Biochemist: The target is the viral A-type inclusion protein from Runella.

Target sequence: MKIKLIVVCCVALVSSCGQDKAAVENAEKEVFAIHDEIMPQMSQLMEYKNGLSIEITKLDSLLKIKSNDSLQKRKDEALAISTTLQEADKGMMDWMHDYRGDSLKALGSEEAIKAMSAEKTKINTVREKMREGMDKAKTFLGK

Starting minibinder: RERREIIRERKELLRAQLAEVEEEIEELEEQQQQQQQQGQDQQQQQQLLQIMQQRQQIAYAIARQLFQLEQQ

In silico complex, binder last:
Amino acid sequence: MKIKLIVVCCVALVSSCGQDKAAVENAEKEVFAIHDEIMPQMSQLMEYKNGLSIEITKLDSLLKIKSNDSLQKRKDEALAISTTLQEADKGMMDWMHDYRGDSLKALGSEEAIKAMSAEKTKINTVREKMREGMDKAKTFLGK
Amino acid sequence: RERREIIRERKELLRAQLAEVEEEIEELEEQQQQQQQQGQDQQQQQQLLQIMQQRQQIAYAIARQLFQLEQQ
């Protein structure tokens, strides 16, 4: 009876350690999945930023000829969308620059899972800002 | 272990290269802002946007290599 309880405790400890490592790896895979979804879109993001810059220049030329509230409002919208896209771009580059998977996985399992959840939140914030900016840019530019 | 050390050294080199390109992109963005405030020539704008896109593509390529090494 006592011997069987000791063996069960040892098996449970070994099983718990294996489940904790797998949980950390799965949490990191969820972070990578978000990164892998948005990374191919960065080229299109840059194309939208460039299109907005060209439109802003065009609007500036028209506004020099004659003041127009509608054109000014359109320019303000283009600037706001361009800012959102720039923030997404910087957020993505900063996140990739700062990510230290080896250091995070060296933490205890509970801390590593929490750190991966925080990284997932950071990269998901980048994804949300990118989706917002790219959707608005697409509509604004008539794409 | 030697493979892990090689990977770590490659990551360090790539991070240094990325930092240099990111600094260059920041300088180009400041130049773009100055041109917009002073009035833009279309040719100057197109040239600047082209250079910025080329540098950004290089930055993305470096960042992608770094992230692929983090997956190993």

Structural biologist: All structures and binding effects here are computed, not measured, and may be mistaken.

Biochemist: What does Q53D + Y60R do to the binder?

Structural biologist: Predicted binding is reduced. Originally, Q53 rests on target M46, while Y60 lies against target M39, M42 and M93 and hydrogen-bonds to D89. Charges probably suit this methionine-rich surface poorly, but the variant cannot be placed reliably, and neither substitution is isolated.

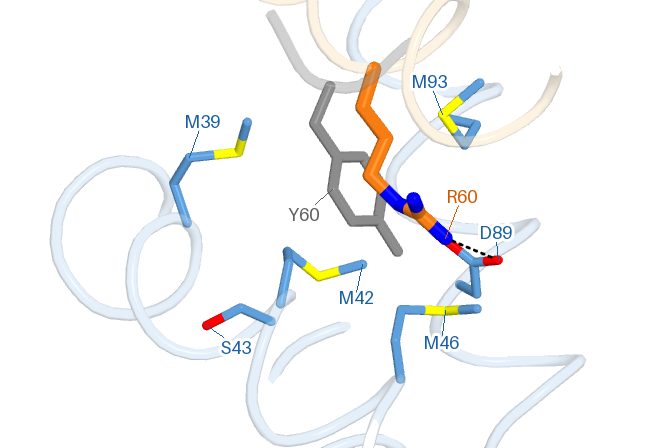
Y60R near target M39, M42 and M93, with the old side chain gray, the new orange and target residues blue. The close-ups each come from a single predicted structure, whose polar contacts are dashed; only those that persist from model to model count as bonds in the text.

Biochemist: And K11R + Q45M + A59M?

Structural biologist: Computed binding goes up, making this the incumbent, the design that later steps build on. M59 packs against target M93, which alanine only grazes. Meanwhile, position 11 loses its salt bridge to target D102, and position 45 its hydrogen bonds to target S53 and T57. Added hydrophobic packing may outweigh those losses, though no single substitution can take the credit.

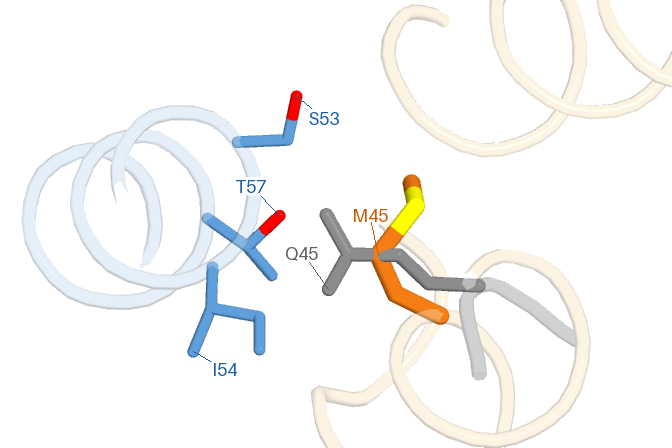
Q45M beside target S53, I54 and T57.

Biochemist: What about Q56I?

Structural biologist: It is predicted to bind far worse. Both side chains meet target M46, but binder Y60 loses that methionine and binder R64 loses target M39. Isoleucine branches close to the backbone and may disturb how its neighbours fit.

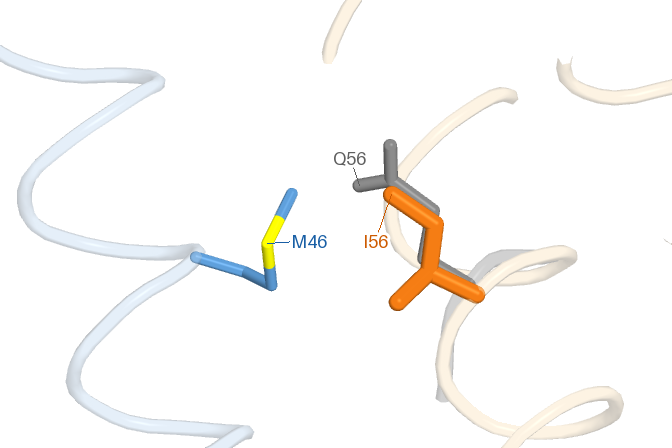
Q56I beside target M46.

Biochemist: How does L49V + F67Y + Q71R fare?

Structural biologist: Computed binding goes down. The shorter V49 loses target S53. Y67 and R71 both make polar contacts with target D36, but the ring at 67 leaves target W95, M96 and Y99, which may cost more than those contacts repay.

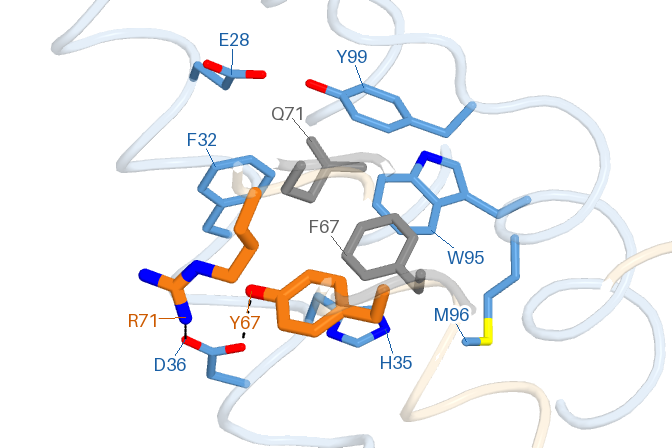
F67Y + Q71R with target F32, H35, D36 and W95.

Biochemist: What comes of G39Q + Q42F + F67Q?

Structural biologist: Predicted binding is greatly reduced, and no dependable bound arrangement emerges. In the incumbent, G39 brushes target K64, Q42 meets target K58, and F67 nestles among target F32, H35, W95, M96 and Y99. Taking the ring out of that largely aromatic pocket is a plausible cause, though the other substitutions may contribute.

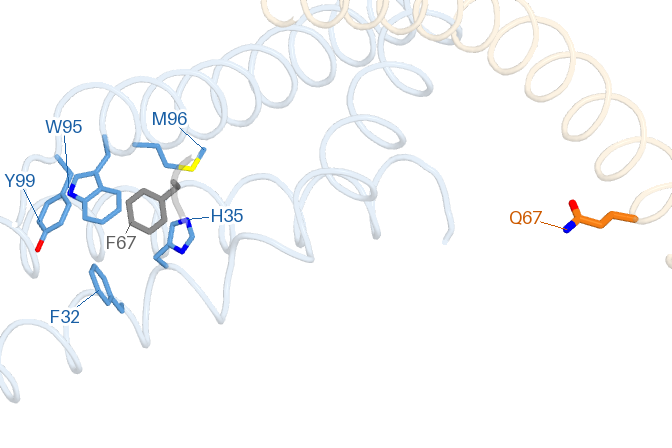
F67Q laid onto the earlier design's pose, near target F32, W95 and Y99.

Biochemist: And Q71E?

Structural biologist: Predicted binding is essentially unchanged, so the incumbent stays. Glutamate keeps glutamine's contact with target F32 while bringing a like charge near target D36, which this end of the helix appears to tolerate.

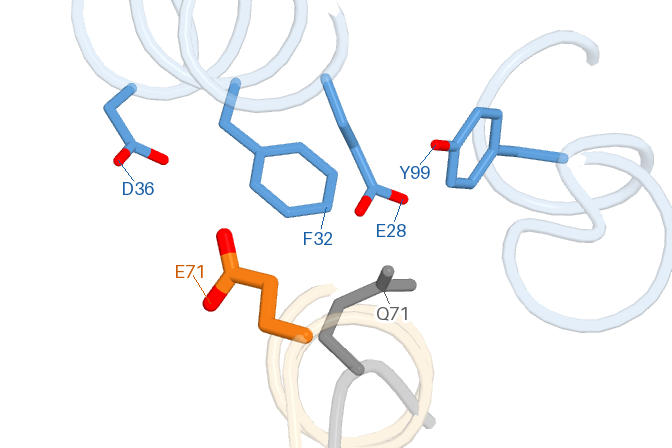
Q71E near target F32 and D36.

Biochemist: What does F67Y do alone?

Structural biologist: It is predicted to bind worse. Tyrosine hydrogen-bonds to target D36 and the F32 backbone, but again gives up W95, M96 and Y99. Satisfying the hydroxyl seems to draw the ring away from its hydrophobic seat.

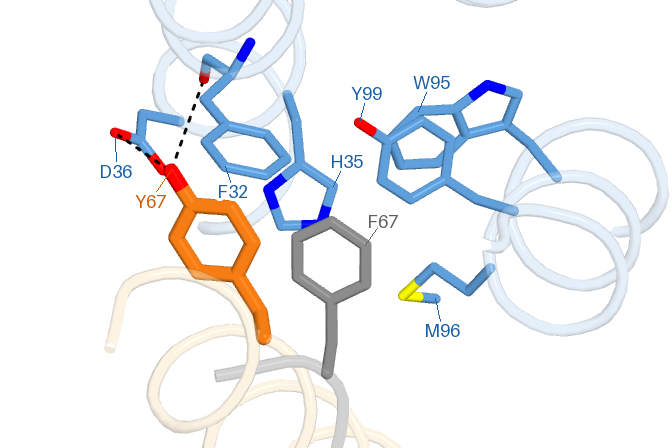
F67Y among target F32, D36, W95 and Y99.

Biochemist: What happens with E22M, on the first helix?

Structural biologist: Predicted binding is greatly improved, and this becomes the incumbent. Glutamate hardly reaches target M93, whereas methionine settles against both M93 and D94. A flexible, nonpolar chain probably suits this spot better than a negative charge beside an aspartate. Binder R11 also gains a salt bridge to target D102, and binder R15 a hydrogen bond to the backbone of target Y99.

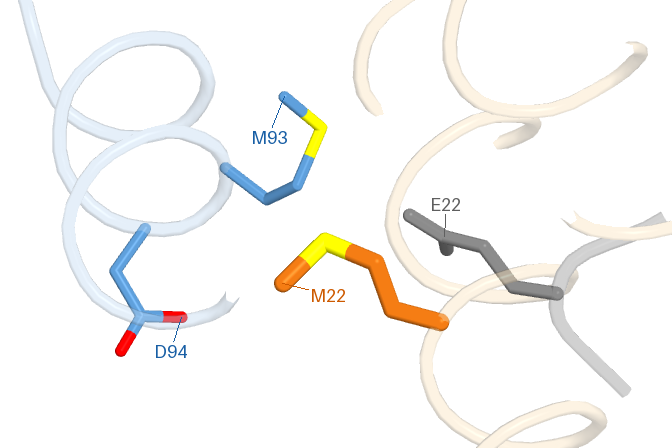
E22M beside target M93 and D94.

Biochemist: How about Q57I + F67Q + Q71N?

Structural biologist: Computed binding goes down sharply. The incumbent's Q57 touches target M46, F67 fills the aromatic pocket, and Q71 contacts target F32 and D36. The variant's placement is too uncertain to read contacts from, as in the other step containing F67Q, which casts suspicion on losing the ring.

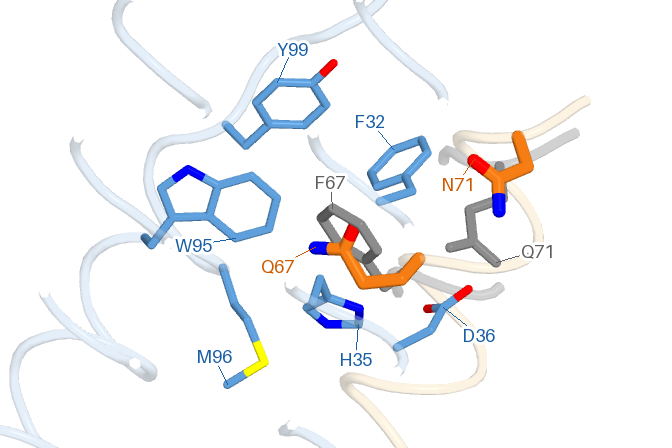
F67Q + Q71N with target F32, H35, D36 and W95.

Biochemist: And M45R + M52L?

Structural biologist: The pair is predicted to bind better and is carried forward. Where methionine only skims target T57, R45 lies against it, hydrogen-bonds to it and forms a salt bridge with target D60. Position 52 has no lasting target contact either way, so arginine is the likelier contributor, though it is not tested alone.

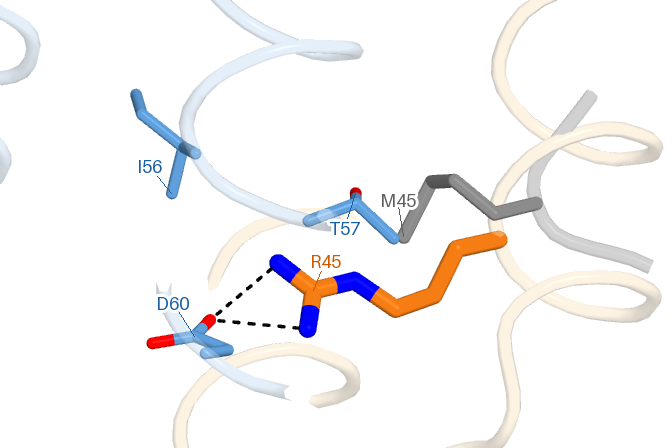
M45R near target I56, T57 and D60.

Biochemist: What follows from E29N + R64E + Q71R?

Structural biologist: Predicted binding is much reduced. N29 gives up a salt bridge to target K49 and a hydrogen bond to Q86, while R71 gains a salt bridge to target D36. E64 reverses a charge and loosens arginine's packing against target M39. That may matter, but this step cannot separate the effects.

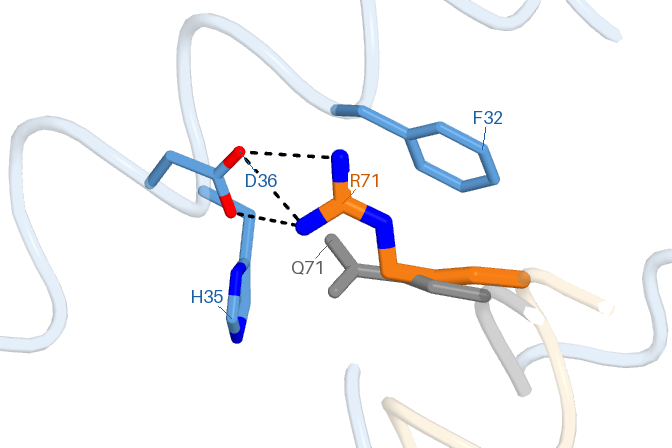
Q71R beside target F32, H35 and D36.

Biochemist: What about Q57R?

Structural biologist: Computed binding stays about level, and the substitution is not kept. Arginine retains the contact with target M46 and adds a salt bridge to E47. Perhaps that pairing only repays the cost of taking water from the charges.

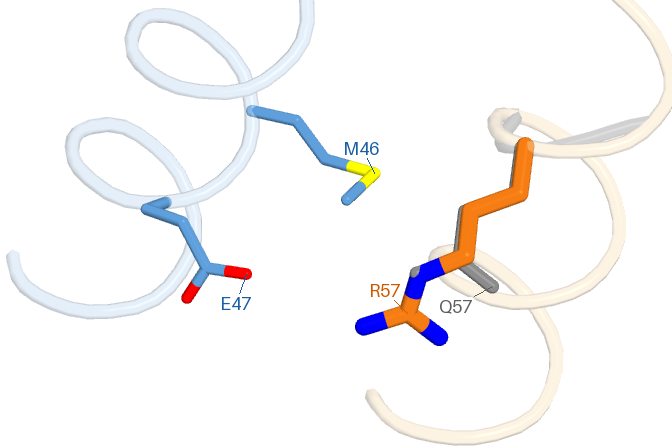
Q57R with target M46 and E47.

Biochemist: And E29N + Q56M?

Structural biologist: This variant is predicted to bind far worse. N29 trades target K49 and Q86 for a hydrogen bond to D89, and M56 reaches target M42 as well as M46. The binder shifts, taking its L18 off target H97 and its M22 off target D94, so local packing may come at the expense of overall fit.

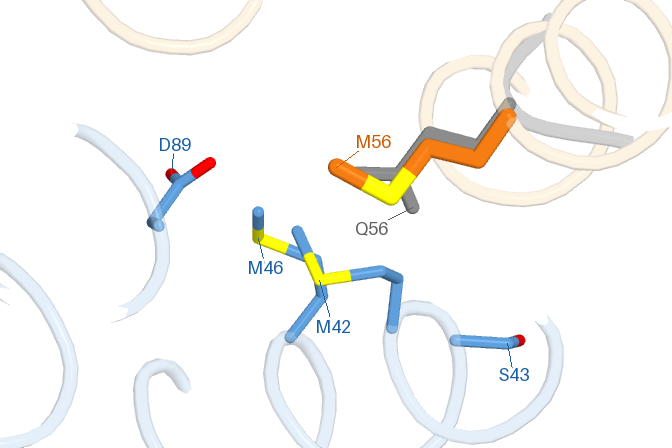
Q56M near target M42 and M46, with the old binder laid onto the new pose.

Biochemist: How does F67L compare?

Structural biologist: Computed binding goes down steeply. Leucine keeps target H35 and W95 but loses F32, M96 and Y99, and the binder moves. Being hydrophobic is apparently not enough; the pocket seems to need a broad, flat ring.

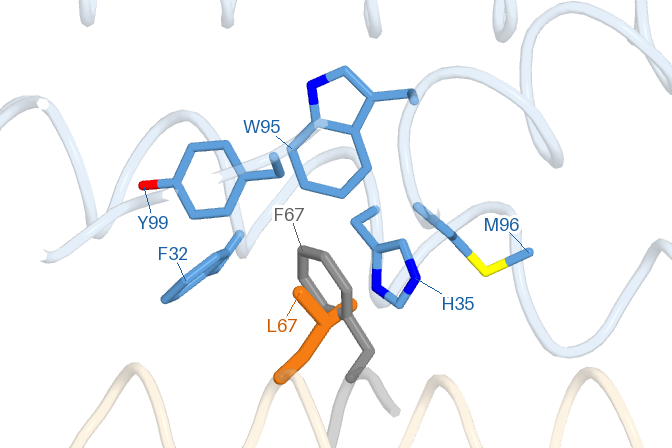
F67L among target F32, H35, W95, M96 and Y99.

Biochemist: What does E29N do by itself?

Structural biologist: Predicted binding is about unchanged, and E29 stays. Asparagine keeps the hydrogen bond to target Q86 without the salt bridge to K49. That bridge looks dispensable, which points toward the accompanying substitutions in the earlier E29N steps.

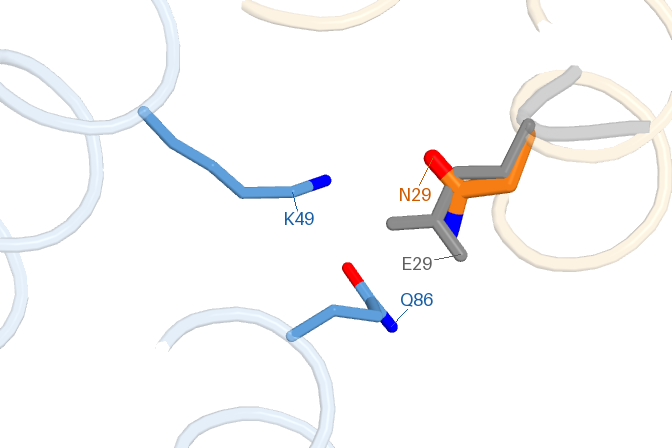
E29N beside target K49 and Q86.

Biochemist: And Q33L + Q56M?

Structural biologist: Predicted binding is strongly reduced. Neither residue at 33 holds a target contact, while M56 again adds target M42 and the binder shifts, with the same losses at its L18 and M22. The repetition implicates Q56M.

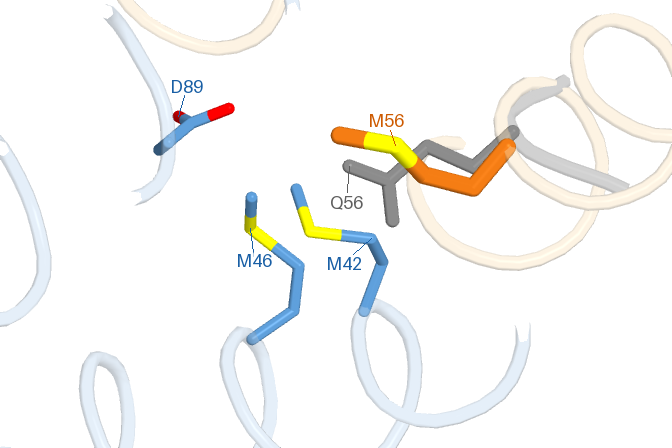
Q56M near target M42, M46 and D89, with the old binder laid onto the new pose.

Biochemist: What is the effect of Q40A + Q71R?

Structural biologist: Computed binding hardly moves, so the incumbent stands. Loop position 40 has no persistent target contact before or after. R71 stays against target F32 and replaces a hydrogen bond to D36 with a salt bridge, to no evident benefit.

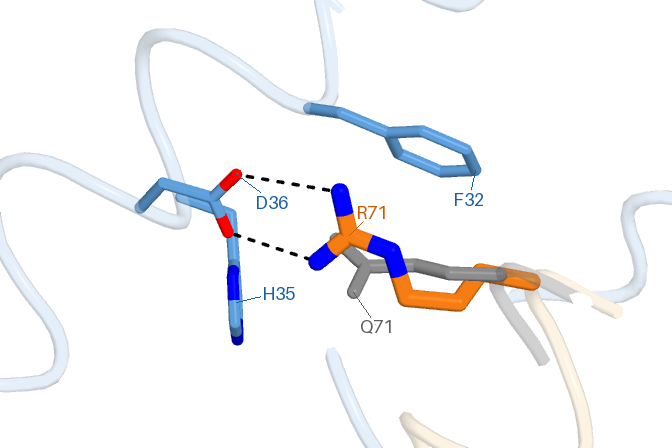
Q71R with target F32, H35 and D36.

Biochemist: How about E29N + L49A + Q56M?

Structural biologist: It is predicted to bind much worse. N29 only grazes target K49 and Q86, and A49 loses nearly all of leucine's packing against target N50, S53 and I54. M56 keeps target M46. Both the lost leucine and Q56M are plausible causes.

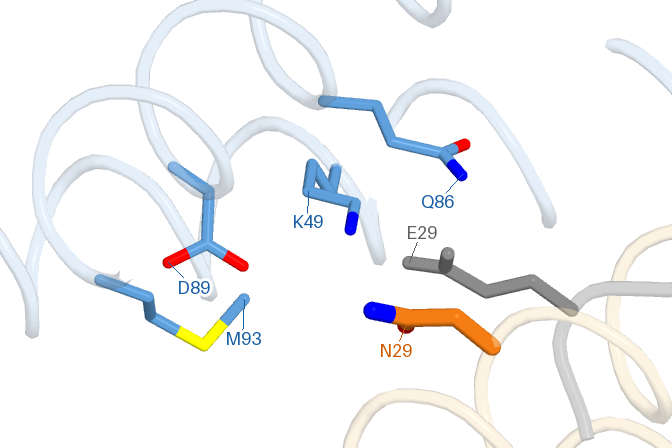
E29N near target K49, Q86 and D89.

Biochemist: And L18W?

Structural biologist: Computed binding goes down a long way. Leucine rests on target H97; tryptophan also reaches target M93, which binder M22 then loses. Binder R15 loses target Y99 and R100 too. The bulky ring probably crowds out useful neighbours.

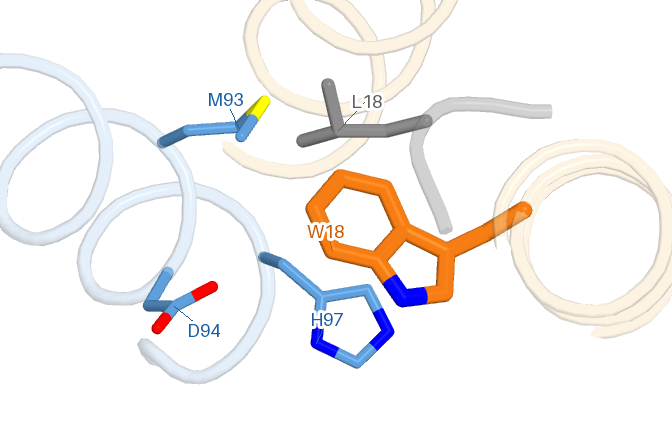
L18W beside target M93, D94 and H97.

Biochemist: Which design comes out best overall?

Structural biologist: The one carrying K11R + E22M + Q45R + M52L + A59M, which is predicted to bind far better than the start, with a confidently modelled interface.

Final sequence: RERREIIRERRELLRAQLAEVMEEIEELEEQQQQQQQQGQDQQQRQQLLQILQQRQQIMYAIARQLFQLEQQ

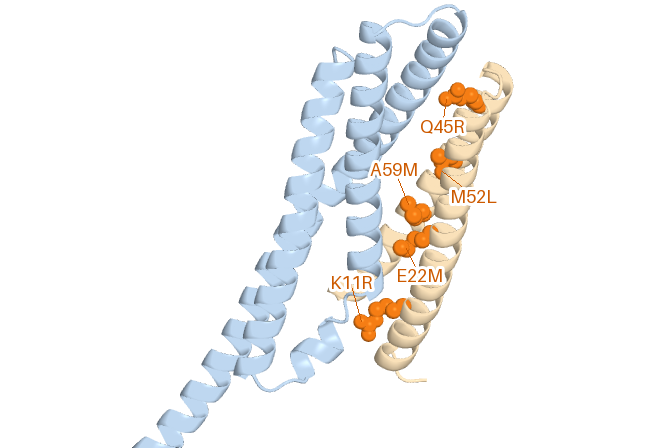
The final complex, with the target pale blue, the binder pale orange and side chains that differ from the start as orange spheres.

Biochemist: So what does this target want from a binder?

Structural biologist: The predictions favor phenylalanine at binder position 67, in the pocket of target F32, H35, W95, M96 and Y99. They also favor nonpolar cover for the target's methionines, most clearly methionine at binder 22 against target M93. Binder M59 and Y60 share that surface, though their support comes from combined substitutions. The same caution applies to binder L49, against target N50, S53 and I54, and to binder R45, which reaches target T57 and D60.

They favor keeping glutamine at binder 56 and leucine at 18, where greasier or bulkier replacements appear to upset neighbouring contacts, and they argue against removing the ring at 67 or adding a hydroxyl to it. Salt bridges from binder 29, 57 or 71 make little apparent difference to predicted binding, so they do not look worth sacrificing any packing for.